Student: What is the target, and where does the binder sit on it?

Tutor: It is a bacterial DUF4926 domain-containing protein, possibly just one domain of it. The site combines strands and loops with the end of the chain shown.

Student: Here is the target sequence: MMCELDRVVLVRDLPEHGLEAGDVGTVVHVYGEGEGYEVEFVGGEGETVAVITLGPEDIRPMRF

And here is the starting binder, an antibody Fv: VH: QVQLVQSGAEVKKPGASVKVSCKASGYTFSKYATHWVRQAPGQGLEWMGYIDLKRDELKYNEKFRGKATMTSDTSASTAYMELSSLRSDDTAVYYCARHNTIRDAMDYWGQGTTVTVSS VL: DIVMTQSPSTLSASVGDRVTITCKASQDIDDALAWYQQKPGKAPKLLISDADTLQSGVPSRFSGSGSGTEFTLTISSLQPDDFATYFCQQSEGLPFTFGQGTKLEIK

Backbone model:
């Protein structure tokens, strides 16, 4: 289970948001017991690109 | 085709410094972290650190903190590593490598730069 | 630091042999393990990530298995191109660490 402020890696493309597999986001909210996650993705200058609700199958923990 | 091309071999005296370059092509340099790994003669591989421009992160193996300084130039798609106060035990091949974020592995490597420190 | 220990240090084998190289971690690293092949004078080449995921372009005779603290790399039918040194590497925690290497030699 991932926690708030954890960094996570997107494991599939999200073309509707201009995101691709391998993009790194930050968990900003956890729904339930890990059934869903609100994940913020930022651009190269720190601007928010998207905040997206994702399931545990859509992301994995970033190790470093 | 993803490629990392490193600067040529260097021979230095103790106390000098050296700056190794690693020019990336075939991918968007700023989207990927770049690792540095050393291999002393006849020895195994040793992770030195990484620089990740997308997340504005710079991490060193504590063993090399103060010895190595990692930087990059996004406009030139080039990573750099400077080694200071060289000693004979800094003699090694130094590799740069691209981080694959999905696999958490170094999927493409430069050809290596041999640094020889001798008096 | 997480210590990665490979066995054997040197392995002699013939073309066509099935060979197995073992890598042990000093603590649980889940599946955060990669295998690299290195030939003399060349950079390492990624073979396997996430313990068992084959890198694109790597021959299917290579396979990986394991989780937790014990991992194996298997070559099902050794080819002349496979004589090299093999390294495991953990990516569970910083600093990243490599095993000491296994040199695979022609018998």
């Amino acid at each position: 289970m991932m926690c708030e402020l954890d960094r996570v890696v997107l494991v599939r493309d999200l073309p509707e948001h201009g995101l691709e597999a391998g993009d790194v986001g930050t968990v900003v909210h956890v729904y339930g017991e890990g059934e869903g996650y609100e994940v913020e993705f930022v651009g190269g200058e720190g601007e928010t690109v998207a905040v997206i609700t994702l399931g545990p199958e859509d992301i994995r923990p970033m190790r470093f | 085709q993803v490629q990392l091309v490193q600067s040529g071999a260097e021979v230095k005296k103790p106390g000098a410094s050296v700056k190794v370059s690693c020019k990336a092509s075939g991918y968007t340099f700023s989207k990927y972290a770049t690792h540095w790994v050393r291999q002393a003669p006849g020895q195994g591989l040793e992770w030195m650190g990484y620089i990740d421009l997308k997340r504005d992160e710079l991490k060193y193996n504590e063993k090399f903190r103060g010895k190595a300084t990692m930087t990059s130039d996004t406009s030139a798609s080039t990573a750099y590593m400077e080694l200071s106060s060289l000693r004979s035990d800094d003699t090694a091949v130094y590799y740069c490598a691209r981080h694959n974020t999905i696999r958490d592995a170094m999927d493409y490597w430069g050809q290596g730069t041999t640094v020889t420190v001798s008096s | 630091d997480i210590v990665m220990t490979q066995s054997p240090s040197t392995l002699s084998a013939s073309v066509g042999d099935r060979v197995t190289i073992t890598c042990k971690a000093s603590q649980d690293i889940d599946d955060a393990l990669a295998w690299y092949q290195q030939k003399p004078g060349k950079a390492p080449k990624l073979l396997i990530s996430d313990a068992d995921t084959l890198q694109s372009g790597v021959p299917s005779r290579f396979s990986g298995s394991g989780s937790g603290t014990e991992f194996t790399l298997t070559i099902s039918s050794l080819q002349p191109d496979d004589f090299a040194t093999y390294f495991c590497q953990q990516s569970e925690g910083l600093p990243f660490t490599f095993g000491q290497g296994t040199k695979l030699e022609i018998k």

How should I read the positions and outcomes?

Tutor: H: and L: mark the binder's heavy and light chains, each numbered sequentially. Unprefixed residues belong to the target, whose site includes Arg7, Val9 to Val11, Glu20 to Val24, Arg60, and Met62 to Phe64. All structures and binding outcomes here are computed predictions, not measurements. Each round is compared with the current lead, initially the starting design, which the model cannot place reliably on the target.

Student: What happens with L: serine 91 to leucine, in CDR-L3?

Tutor: Predicted binding is reduced. Neither version has a dependable pose, so contacts cannot tell us why.

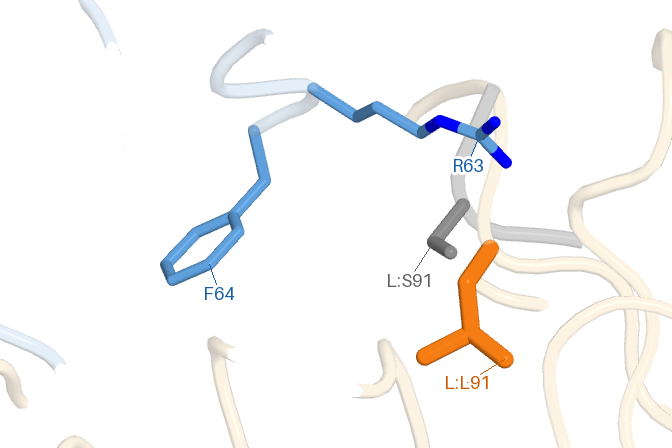
L: serine 91 to leucine, with the old side chain gray, the new one orange, and target residues Arg63 and Phe64 blue. In every panel, a dashed line is a polar contact in that particular model; the text goes by what most predictions agree on, which may be fewer bonds.

Student: And H: isoleucine 102 to phenylalanine, in CDR-H3?

Tutor: That variant is less likely to bind, by the model. The ring may be too bulky, but with both placements uncertain, that is a guess.

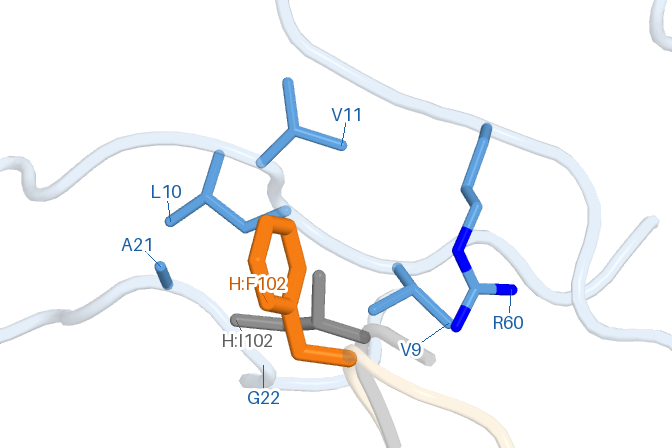
H: isoleucine 102 to phenylalanine, with target Val11, Ala21 and Arg60.

Student: In the same loop, what about H: aspartate 104 to asparagine?

Tutor: Predicted binding is essentially unchanged. The aspartate has no trustworthy contacts to compare, while the neutral asparagine rests against Arg63. The starting design stays.

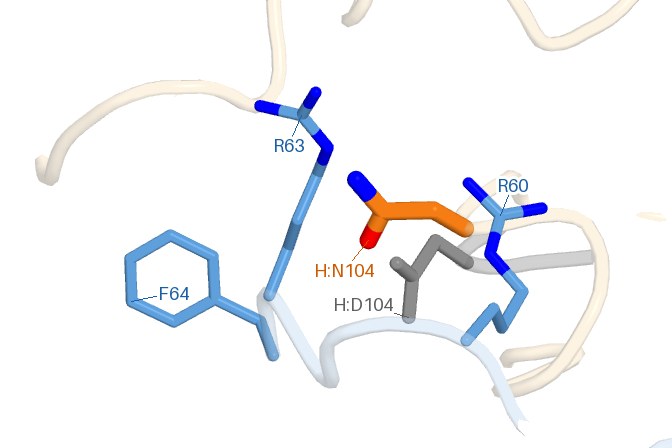
H: aspartate 104 to asparagine, with target Arg60, Arg63 and Phe64.

Student: How does L: serine 91 to glutamine fare?

Tutor: It is about as likely to bind as the current lead, by the model. A pose emerges, but the longer polar side chain only grazes Arg63 and Phe64, and the swap is not kept.

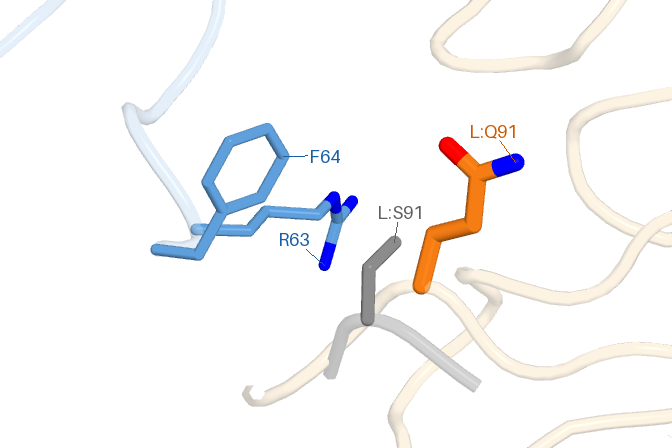
L: serine 91 to glutamine, with target Arg63 and Phe64.

Student: Suppose H: aspartate 104 to threonine comes with L: leucine 94 to phenylalanine, in CDR-L3?

Tutor: Together they reduce predicted binding. There is no reliable interface before or after, and neither swap can be singled out.

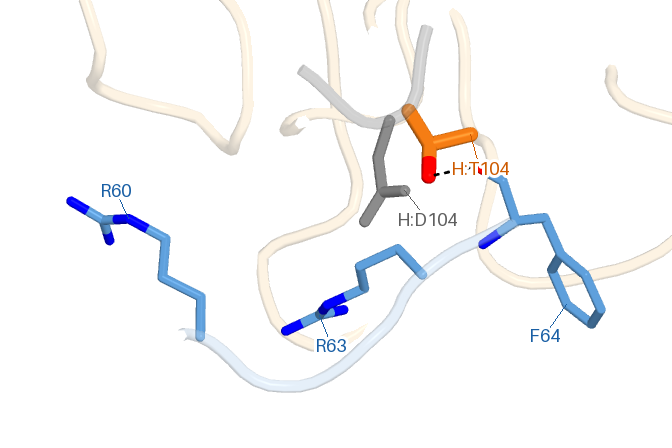
H: aspartate 104 to threonine, with target Arg60, Arg63 and Phe64.

Student: What does H: isoleucine 102 to valine do?

Tutor: It improves predicted binding, and this becomes the current lead. Where the isoleucine version has no settled position, H:Val102 nestles against Val11 and Ala21. Valine is one carbon smaller, and the larger phenylalanine does worse than isoleucine, suggesting that this nonpolar patch has limited room.

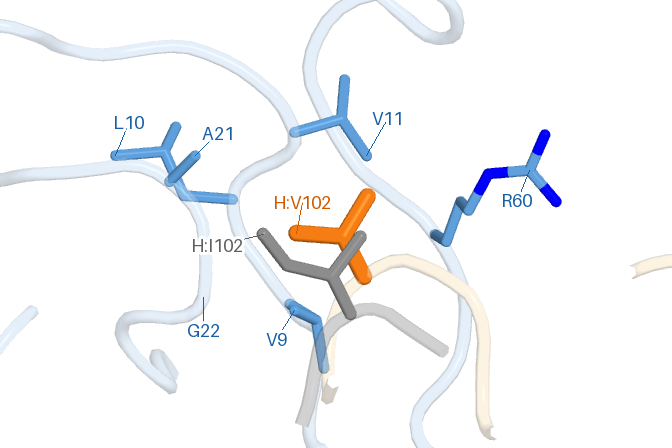
H: isoleucine 102 to valine, with target Val11, Ala21 and Arg60.

Student: How about H: arginine 55 to valine, in CDR-H2?

Tutor: The model makes it less likely to bind. H:Arg55 sits near the similarly charged Arg7, which looks unfavorable, but it also lies against Met62 and hydrogen-bonds to the Phe64 backbone. With valine, the pose becomes uncertain. Arginine's reach and hydrogen bond probably outweigh the repulsion.

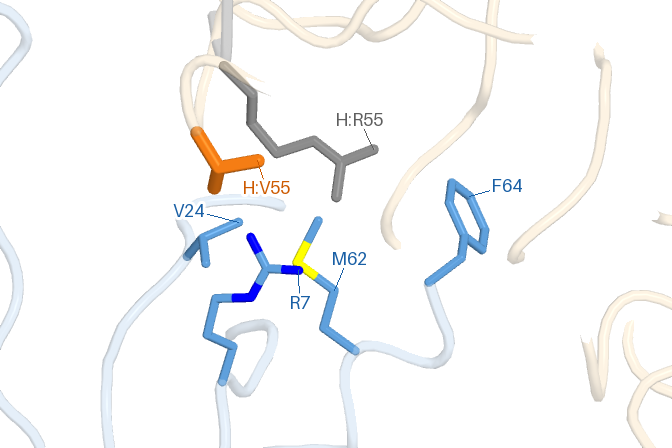
H: arginine 55 to valine, with target Arg7, Met62 and Phe64.

Student: What if L: alanine 32 to glutamate, in CDR-L1, joins L: serine 91 to glutamine?

Tutor: Predicted binding falls sharply. In the current lead, L:Ala32 sits against Arg63 and L:Ser91 brushes Arg63 and Phe64; afterward, the binder has no reliable placement. Glutamate near arginine sounds attractive, but it may not fit where alanine does. The glutamine alone is neutral in the starting design, which casts suspicion on the glutamate without isolating it.

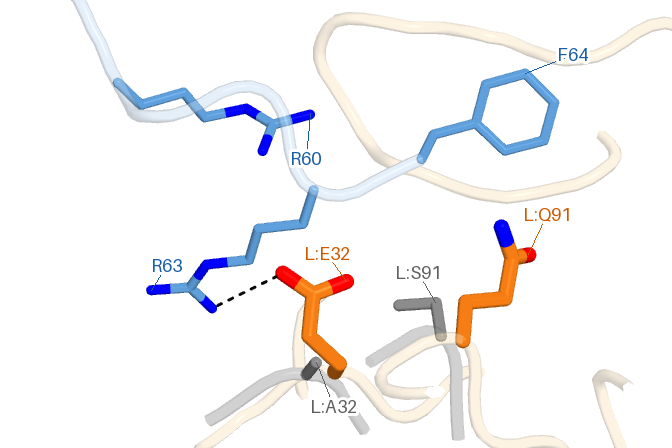
L: alanine 32 to glutamate and L: serine 91 to glutamine, with target Arg60, Arg63 and Phe64.

Student: And L: phenylalanine 96 to leucine, in CDR-L3?

Tutor: This design is more likely to bind, by the model, and becomes the current lead. Both side chains contact Phe64, but with leucine, H:Tyr50 gains a hydrogen bond to the Phe64 backbone. Perhaps the smaller hydrophobic residue lets the target's tail settle better between the chains.

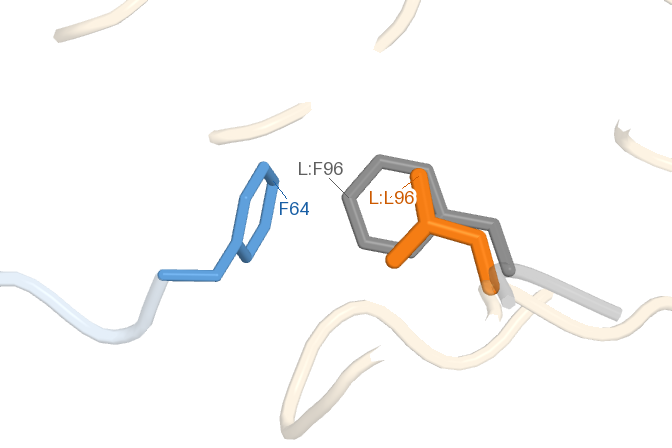
L: phenylalanine 96 to leucine, with target Phe64.

Student: What comes of H: lysine 31 to isoleucine, in CDR-H1, with L: serine 91 to glycine?

Tutor: Predicted binding is greatly reduced. H:Lys31 forms a salt bridge with Glu20, which isoleucine scarcely reaches. L:Gly91 skims Arg63 and Phe64 much as serine does, and added packing between H:Asp104 and Arg60 does not compensate. The lost charge pair is a plausible cause, though glycine could also loosen its loop.

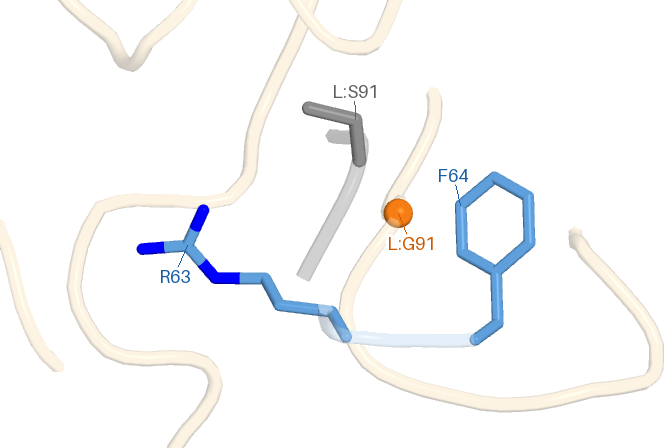
L: serine 91 to glycine, with target Arg63 and Phe64.

Student: What about H: histidine 99 to tyrosine, in CDR-H3?

Tutor: Predicted binding holds about level, so histidine stays. Either ring lies against Phe64. Elsewhere, H:His35 gains contact with Phe64 and H:Lys31 gains packing against Glu20, while H:Thr101 loses Gly22 and H:Asp104 loses Phe64. L:Asp30 replaces L:Asp50 in a salt bridge with Arg63. These shifts appear to cancel.

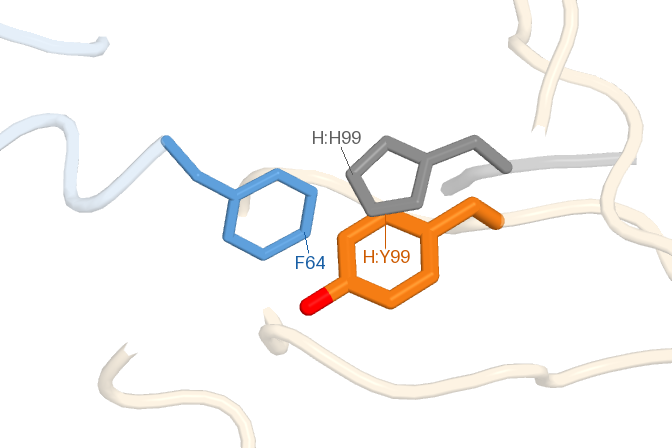
H: histidine 99 to tyrosine, with target Phe64.

Student: How does the round with L: leucine 96 to histidine go?

Tutor: By the model, it is far less likely to bind. Leucine touches Phe64, whereas histidine makes no consistent target contact. The H:Tyr50 hydrogen bond and L:Leu94 contact with Phe64 also disappear, as does the H:Asp104 salt bridge with Arg63. H:Arg55 picks up Val24 and Phe64, and L:Asp30 pairs with Arg63, without making up the loss. A polar ring seems poorly suited beside Phe64.

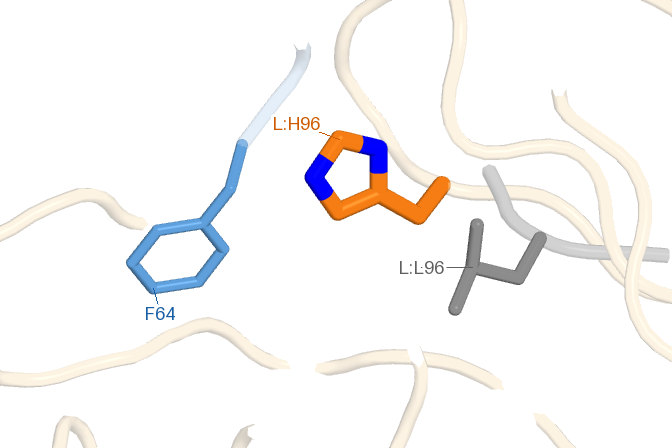
L: leucine 96 to histidine, with target Phe64.

Student: And H: aspartate 104 to arginine?

Tutor: There is a large drop in predicted binding. In the current lead, the aspartate forms salt bridges with Arg60 and Arg63 and touches Phe64. With arginine, no dependable pose remains, probably because it brings a positive charge up against two others. Asparagine's neutral result in the starting design suggests that reversing this charge costs more than removing it.

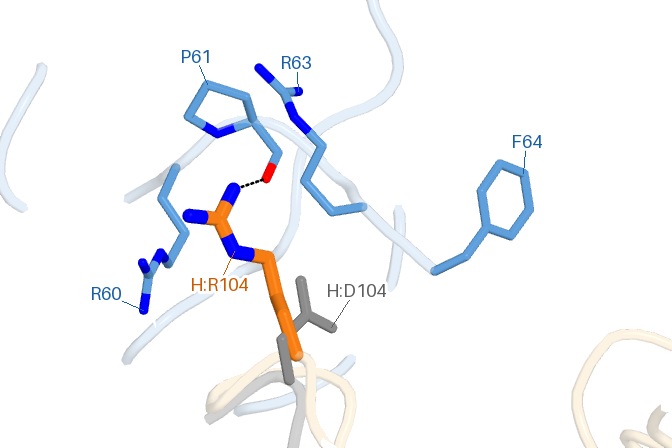
H: aspartate 104 to arginine, with target Arg60, Arg63 and Phe64.

Student: What about H: threonine 101 to tryptophan plus H: arginine 103 to isoleucine, both in CDR-H3?

Tutor: Predicted binding is improved, and both enter the current lead. Threonine contacts Val9 and Gly22, with a backbone hydrogen bond to Arg60; tryptophan instead spans the nonpolar Val9, Met62 and Phe64. H:Arg103 has no lasting target contact, and isoleucine just brushes Arg60. Meanwhile, L:Asp50 shifts its salt bridge from Arg63 to Arg60, L:Asp30 pairs with Arg63, H:Arg55 gains Val24, and H:Asp104 loses Phe64. Broader hydrophobic packing may help, as may less positive charge near Arg60, but this round cannot separate them.

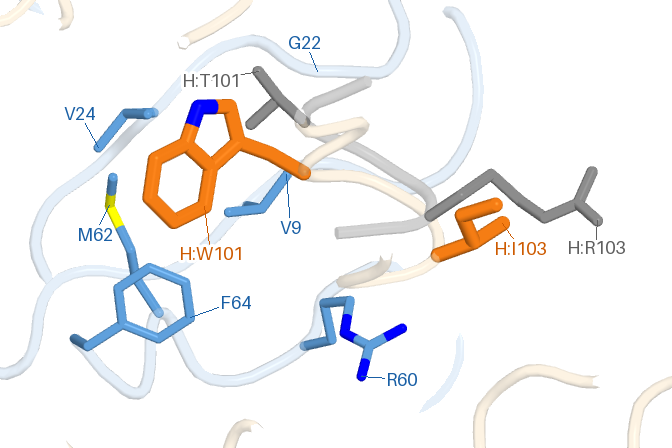
H: threonine 101 to tryptophan and H: arginine 103 to isoleucine, with target Val9, Arg60, Met62 and Phe64.

Student: And H: tryptophan 101 to valine with L: glutamine 55 to glutamate, in CDR-L2?

Tutor: That pair reduces predicted binding, so neither is kept. Valine touches Val9 and Gly22, giving up tryptophan's contacts with Met62 and Phe64. Neither L:Gln55 nor L:Glu55 consistently meets the target. Losing the large ring is the likelier explanation, although the added charge could act indirectly.

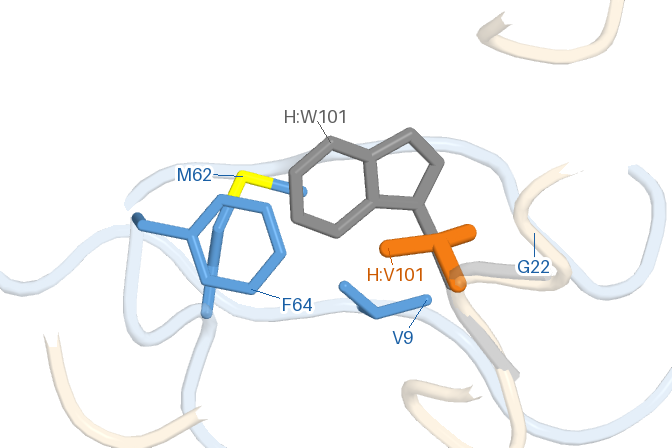
H: tryptophan 101 to valine, with target Val9, Gly22, Met62 and Phe64.

Student: Which design ranks highest overall?

Tutor: The one carrying H:Trp101, H:Val102, H:Ile103 and L:Leu96. By the model, it is far more likely to bind than the start, with moderate confidence in its interface.

Its sequence is: VH: QVQLVQSGAEVKKPGASVKVSCKASGYTFSKYATHWVRQAPGQGLEWMGYIDLKRDELKYNEKFRGKATMTSDTSASTAYMELSSLRSDDTAVYYCARHNWVIDAMDYWGQGTTVTVSS VL: DIVMTQSPSTLSASVGDRVTITCKASQDIDDALAWYQQKPGKAPKLLISDADTLQSGVPSRFSGSGSGTEFTLTISSLQPDDFATYFCQQSEGLPLTFGQGTKLEIK

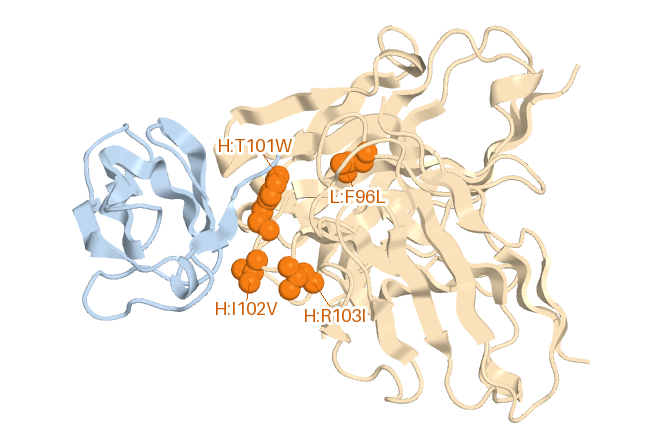
The whole final complex, with the target pale blue, the binder pale orange, and side chains that differ from the start as orange spheres.

Student: So what does this target want from a binder?

Tutor: The predictions favor rings and nonpolar side chains around Phe64, supplied by H:Tyr50, H:His99, H:Trp101, L:Leu94 and L:Leu96. Size appears to matter locally: the broad H:Trp101 also covers Val9 and Met62, while the compact H:Val102 suits Val11 and Ala21.

They also favor complementary charges. H:Asp104 and L:Asp50 pair with Arg60, while H:Asp104, L:Asp30, L:Asp31 and L:Glu92 surround Arg63. Elsewhere, H:Lys31 meets Glu20, H:Lys54 meets Asp23, and H:Glu57 meets Arg7.

They argue against a positive charge in place of H:Asp104, a polar ring in place of L:Leu96, extra bulk at H:Val102, and a short nonpolar replacement for H:Arg55. More tentatively, since those swaps come in pairs, they favor keeping L:Ala32 small and H:Lys31 positive.